Side-chain replacements in a minibinder designed against PurS

The target is the phosphoribosylformylglycinamidine synthase subunit PurS.

Target sequence: MTRVRIEVDLKRGVTDPEGENVRKALGLLGFKGIRGVHSAKLFLVDVDAADPEEARSAAEEMCRRLLANPVIHDYTISVEEAPPSGTATKPRGRSARGRP

Starting binder sequence: MSLREIARELVRIMKDNPSLALRFIRILEENGYGGVAEAVAQRANMFLSGEISEEELYAYYDYMASWYYDEFERTLKEVQ

All structures and outcomes below are computed predictions, plausible but not checked by experiment.

1. The first mutant introduces Val36Arg, Gln42Asp and Tyr68Phe into the starting binder. In helix 3, Val36 grazes target Ile72 and Gln42 grazes target Asn69 and Val71, while loop residue Tyr68 hydrogen-bonds to the backbone of target Thr15 and rests against Pro17. The mutant ranks far lower, leaving the starting design as the current lead. No reliable binding arrangement is predicted. A long, charged arginine may fit poorly beside target Ile72, but any of the replacements could be responsible.

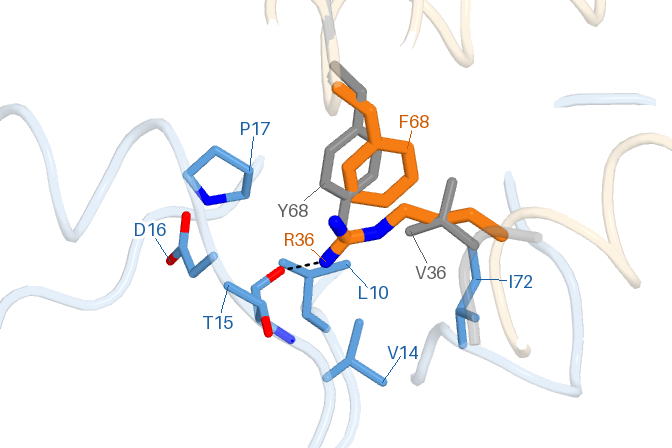
Binder Tyr68Phe and Val36Arg, with old side chains in gray, new ones in orange, and target Leu10, Val14, Thr15, Asp16, Pro17 and Ile72 in blue. Dashes in these pictures mark polar contacts in a single prediction; some don't hold up in repeat predictions, and the text doesn't count them.

2. Gly35Pro and Arg43His both alter binder helix 3, where Gly35 lies at the edge of target Val71 and Ile72, and Arg43 hydrogen-bonds to the backbone of target Arg64 and Arg65. The ranking is essentially unchanged, and neither is kept. Pro35 now sits against target Val14, whereas His43 loses the hydrogen bonds and only brushes target Asn69. The added packing may offset the lost bonds.

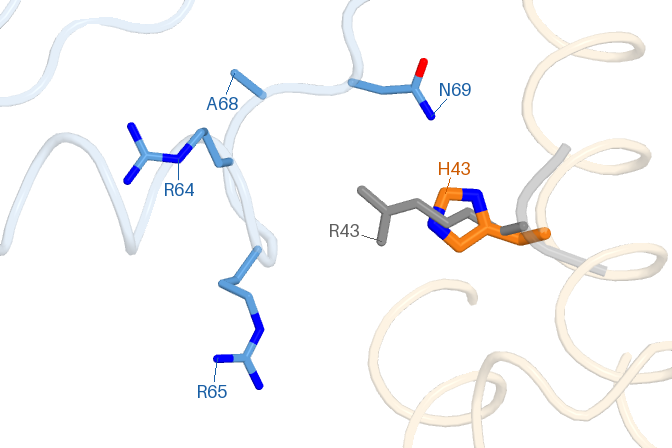
Binder Arg43His beside target Arg64, Arg65, Ala68 and Asn69.

3. This mutant combines Glu38Leu, Arg43Tyr and Trp67Ile. Binder Glu38 lies against target Val71, Arg43 bonds to the target backbone, and Trp67, in helix 4, covers target Val8, Leu10, Ala40, Lys41 and His73. The modelled interaction gets much weaker, so the set is discarded. The binder can no longer be placed with confidence. Isoleucine probably cannot cover the surface reached by the broad indole ring, although its effect is not separated from the others.

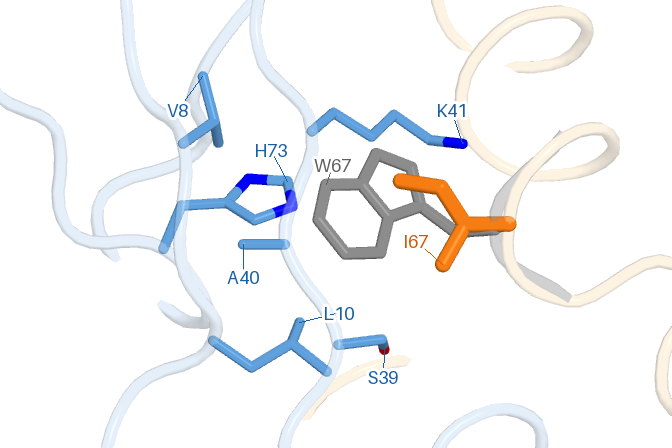
Binder Trp67Ile, laid onto the earlier design's pose, with target Val8, Leu10, Ser39, Ala40, Lys41 and His73.

4. Val36Ala and Gln42Asp replace binder residues in marginal contact with the target, the first at Ile72 and the second at Asn69 and Val71. The pair ranks lower and is dropped. Ala36 still grazes target Ile72, and Asp42 retains only a light contact with target Asn69. These small shifts explain little, though alanine might leave a packing gap, and aspartate generally supports a helix less well than glutamine.

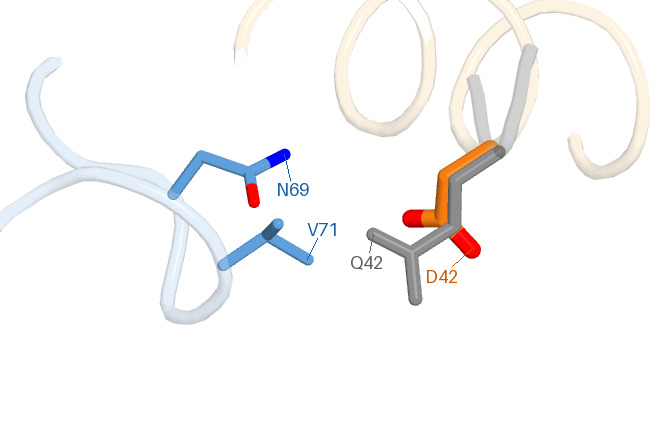
Binder Gln42Asp near target Asn69 and Val71.

5. Met46Lys changes a residue of binder helix 3 that has no persistent contact with PurS. The mutant ranks about level with the current lead, which is retained. Lysine finds no steady partner on the target either, which probably explains why the added charge matters little.

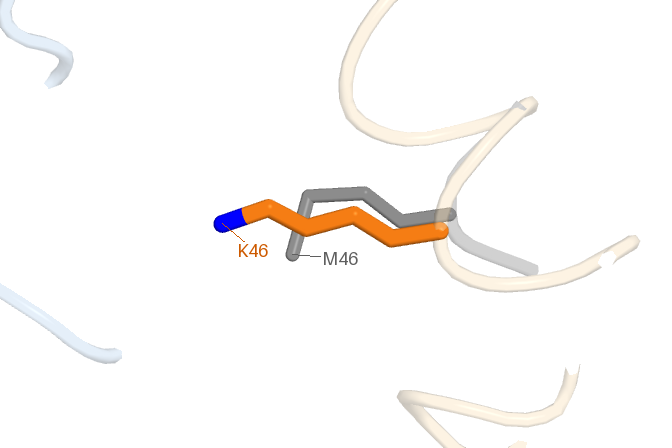
Binder Met46Lys, with no target residue near enough to be shown.

6. Tyr63Asp replaces a residue of binder helix 4 that nestles against target Phe43, Leu66 and Leu67 and hydrogen-bonds to the Leu67 backbone. A much weaker modelled interaction results, and tyrosine stays. The prediction yields no dependable complex. A short, charged side chain is presumably a poor substitute for a ring that both covers a hydrophobic patch and delivers a hydroxyl to the target backbone.

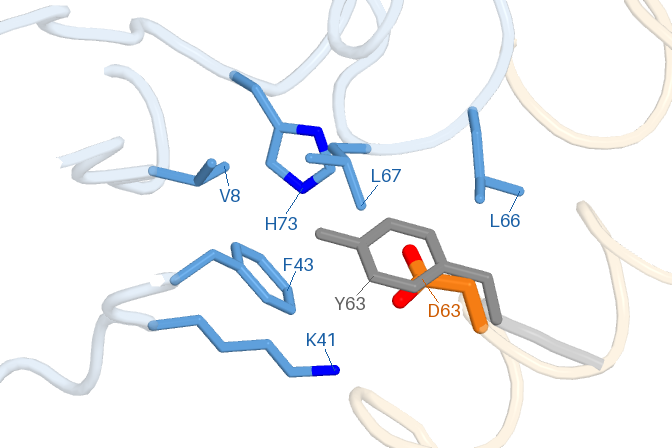
Binder Tyr63Asp with target Val8, Lys41, Phe43, Leu66, Leu67 and His73.

7. Ala59Leu and Met64Gln also fall in binder helix 4, where Ala59 skims target Leu66 and Met64 leans on target Ile72. There is no appreciable change in rank, and the current lead stands. Leu59 still only skims Leu66, and Gln64 lightly contacts target Ile72 and His73. Elsewhere, binder Ala39 gains packing against target Asn69, and binder Arg43 gains a hydrogen bond to the backbone of target Ala68. These additions may balance the looser contact at position 64.

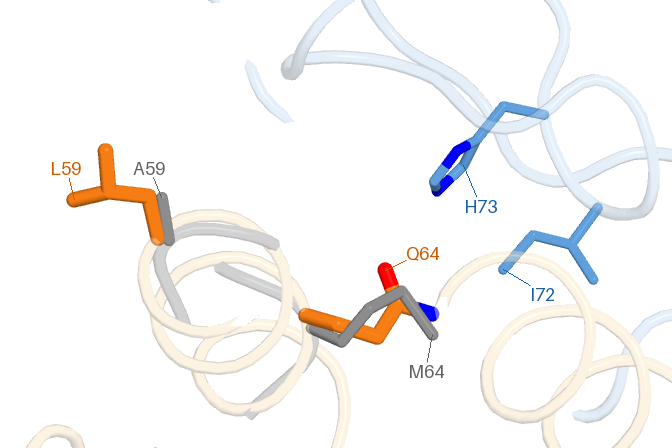
Binder Met64Gln and Ala59Leu, shown with target Ile72 and His73.

8. Leu3Lys and Asp16Glu modify binder helix 1 at positions lacking steady target contacts. The modelled interaction is about as strong as before, and neither replacement is adopted. Both new residues remain outside the interface, the likely reason for their small effect. The backbone of binder Ser66 acquires a hydrogen bond to target Lys41, without evident benefit.

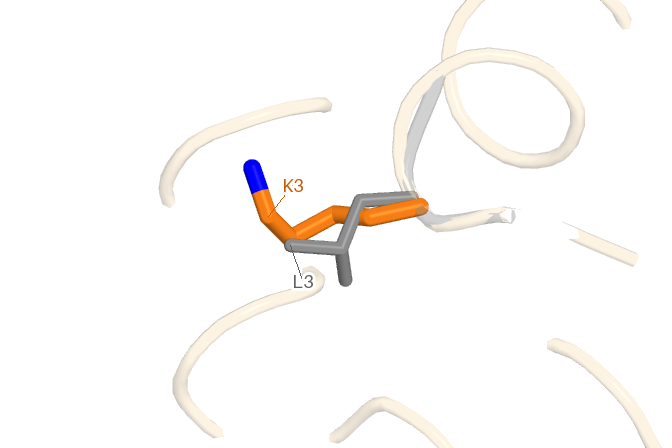
Binder Leu3Lys, with no target residue within drawing distance.

9. Glu38Asp and Ala39Arg alter neighbours in binder helix 3 that rest on target Val71 and Ile72, respectively. This mutant ranks far lower and is set aside. Its position on the target is left uncertain. The close approach of alanine to Ile72 suggests little room for a bulky, charged arginine, though shortening residue 38 may also contribute.

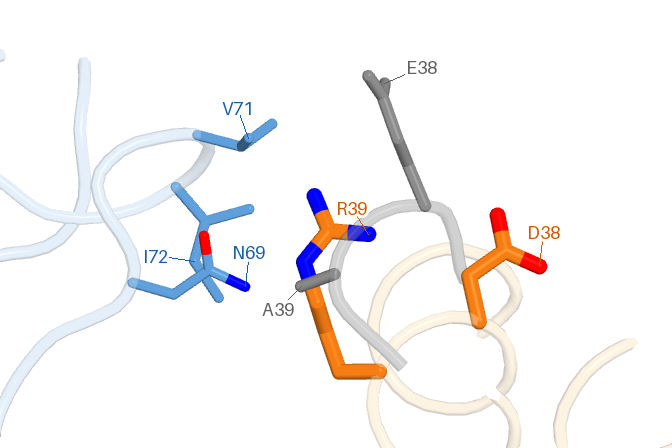
Binder Ala39Arg and Glu38Asp with target Asn69, Val71 and Ile72.

10. Val36Gln is made alone, at the binder position that just reaches target Ile72. The modelled interaction becomes far weaker, and valine is retained. No bound arrangement emerges with confidence. The slight original contact does not account for so large an effect. Together with the arginine and alanine mutants, the result suggests that a compact hydrophobic side chain of about valine's size is needed, perhaps to support the binder's own packing.

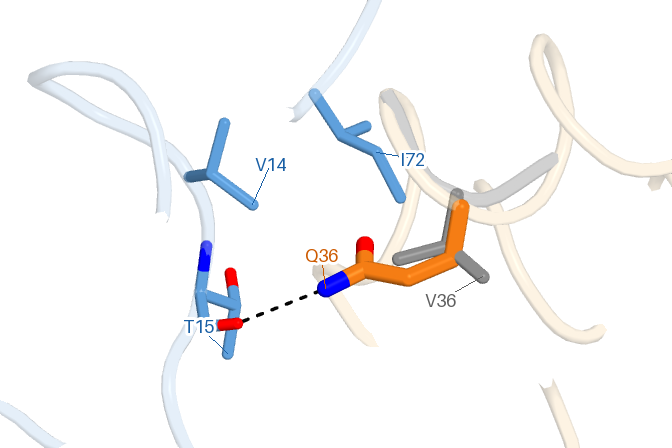
Binder Val36Gln near target Val14, Thr15 and Ile72.

11. Glu9Ala, Gly35Lys and Met64Gln are introduced together. Binder Glu9, in helix 1, has no lasting target contact, Gly35 grazes target Val71 and Ile72, and Met64 lies against Ile72. The mutant ranks higher and becomes the current lead. Ala9 stays off the interface, Lys35 packs against target Val14, and Gln64 brushes target Ile72 and His73. The backbone of binder Ala39 gains a hydrogen bond to target Asn69, and binder Arg43 gains one to the backbone of target Ala68. Because Gln64 and the Ala68 bond appeared in mutant 7 without a gain, lysine's aliphatic stem and the Asn69 bond are plausible contributors, but no replacement is isolated.

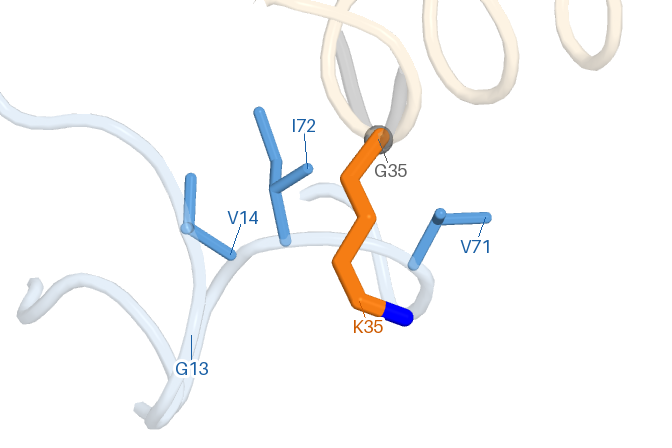
Binder Gly35Lys with target Gly13, Val14, Val71 and Ile72.

12. Gln42His is paired with Asp62Ser. In the current lead, Gln42 hydrogen-bonds to target Asn69, while Asp62 in helix 4 makes no steady contact with PurS. The modelled interaction gets stronger, and both replacements are carried forward. His42 settles against target Pro70 and Val71, and Ser62 remains without a target partner. The flat imidazole ring may suit this nonpolar stretch of loop better than an amide, although removing the charge at position 62 could also help.

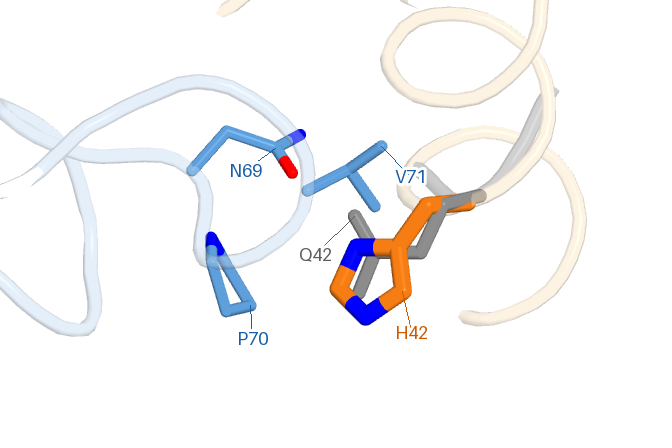
Binder Gln42His beside target Asn69, Pro70 and Val71.

13. This mutant carries Glu38Asp, Glu56Thr and Tyr68Asn. Binder Glu38 rests on target Val71, Glu56 in helix 4 forms a salt bridge with target Arg65, and Tyr68 engages target Thr15 and Pro17. It ranks far below the current lead and is not kept. Asp38 scarcely reaches Val71, and neither Thr56 nor Asn68 holds a target contact. Binder Ala39 also loses its packing against target Asn69, and binder Arg43 loses its bonds to the backbone of target Arg65 and Ala68. Binder Lys35 and Tyr60 gain bonds to the target backbone at Arg12 and Arg65, respectively, and Tyr60 now meets target Leu66. The shorter side chains probably fail to span the interface, with the share of each unknown.

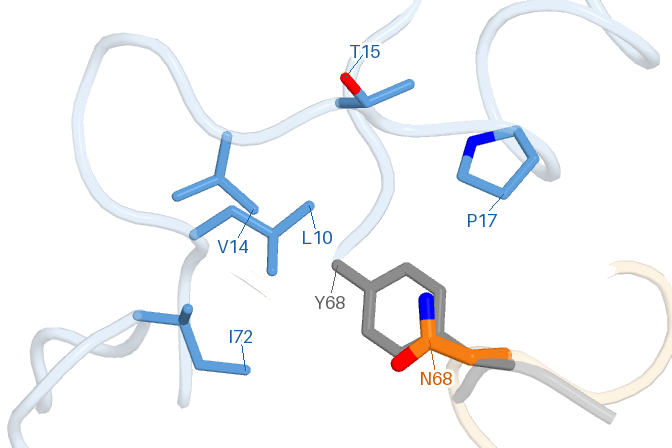
Binder Tyr68Asn with target Leu10, Val14, Thr15, Pro17 and Ile72.

14. Arg8Lys, His42Gln and Tyr68Phe are combined. Binder Arg8, in helix 1, has no steady target contact, His42 lies on target Pro70 and Val71, and Tyr68 bonds to the backbone of target Thr15 while resting on Pro17. The modelled interaction weakens, so the current lead is unchanged. Lys8 stays off the interface, and Gln42 trades the histidine's packing for a hydrogen bond to target Asn69, which loses its bond to the backbone of binder Ala39. Phe68 contacts target Leu10 and Pro17 but has no hydroxyl to offer Thr15. Losing that hydroxyl, the histidine ring, or both is the likely cause.

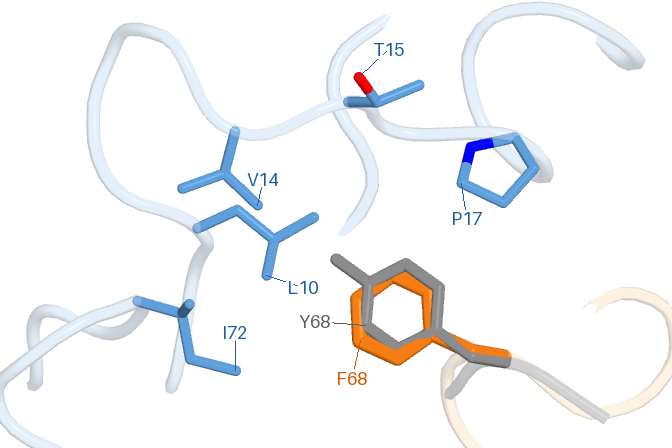
Binder Tyr68Phe with target Leu10, Val14, Thr15, Pro17 and Ile72.

15. Tyr60Asn replaces a residue of binder helix 4 that both packs against and hydrogen-bonds to target Asn69. Ranking higher, this mutant takes over as the current lead. Asn60 bonds instead to the backbone of target Arg65, while binder Arg43 gives up its own bond to that backbone. The contacts alone do not explain the gain, but a small amide may fit this polar site more comfortably than a bulky ring.

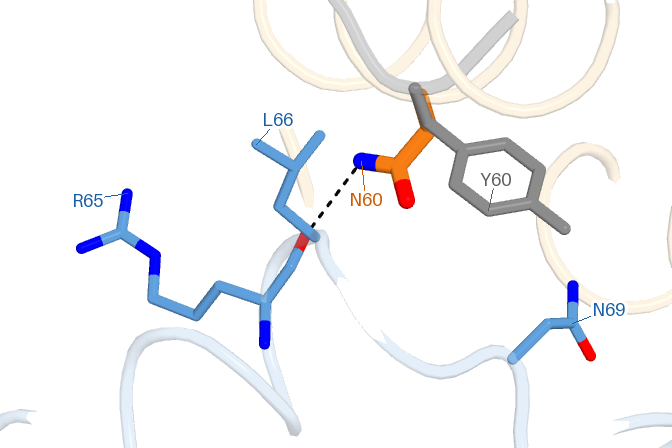
Binder Tyr60Asn near target Arg65, Leu66 and Asn69.

16. Tyr63Ser changes the binder residue that covers target Phe43, Leu66 and Leu67 and bonds to the Leu67 backbone. The modelled interaction gets much weaker, and the replacement is rejected. Ser63 only grazes target Leu66. Binder Gln64 gains packing against target His73, while binder Glu71, in helix 5, loses its contact with target Pro17. Since neutral serine and charged aspartate both fare badly here, the loss of tyrosine's bulk and reach is the likely common cause.

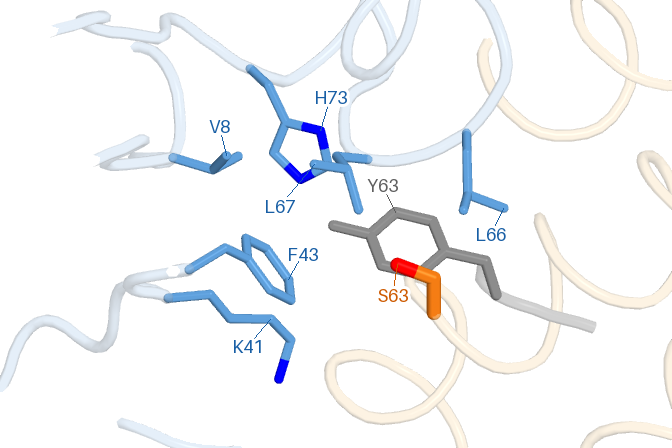
Binder Tyr63Ser with target Val8, Lys41, Phe43, Leu66, Leu67 and His73.

The best design overall is mutant 15, which carries Glu9Ala, Gly35Lys, Gln42His, Tyr60Asn, Asp62Ser and Met64Gln. It ranks far higher than the starting binder, and its interface is predicted with confidence.

Final binder sequence: MSLREIARALVRIMKDNPSLALRFIRILEENGYGKVAEAVAHRANMFLSGEISEEELYANYSYQASWYYDEFERTLKEVQ

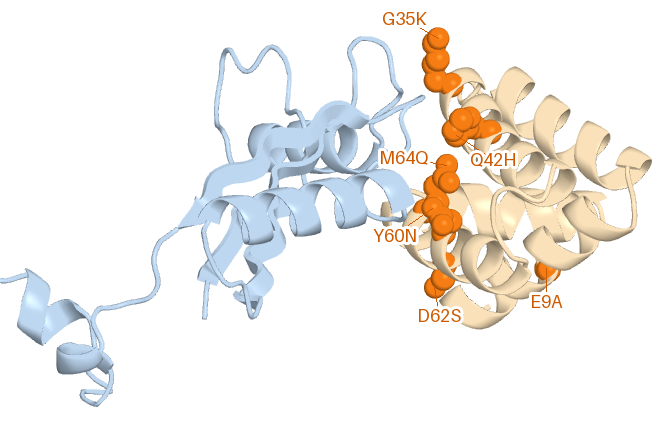
The whole final complex, with the target in pale blue, the binder in pale orange, and side chains that differ from the start as orange spheres.

Against PurS, the predictions favor a binder with aromatic anchors: Tyr63 on target Phe43, Leu66 and Leu67, Trp67 across the target's strands, and Tyr68 at target Thr15 and Pro17. Both tyrosines combine packing with a hydrogen bond to the target backbone. The evidence is most direct for Tyr63, since the other two change only alongside further replacements.

Along binder helix 3, the favored pattern is a compact hydrophobic Val36, a small Ala39 and a full-length Glu38 facing target Val71 and Ile72. Lys35 and His42, each adopted as part of a group, extend the packing to target Val14 and Pro70. Around target Arg64 and Arg65, the favored binder residues are polar: asparagine is preferred over tyrosine at position 60, Glu56 supplies a salt bridge, and Arg43 bonds to the backbone, although one mutant loses arginine without a net cost.

The predictions disfavor small polar side chains at binder position 63 and glutamine at 36, as well as combinations that shrink Trp67, strip Tyr68 of its ring or hydroxyl, place arginine at 36 or 39, or put aspartate at 38 or 42. Mutants altered only outside the interface show little change in predicted binding.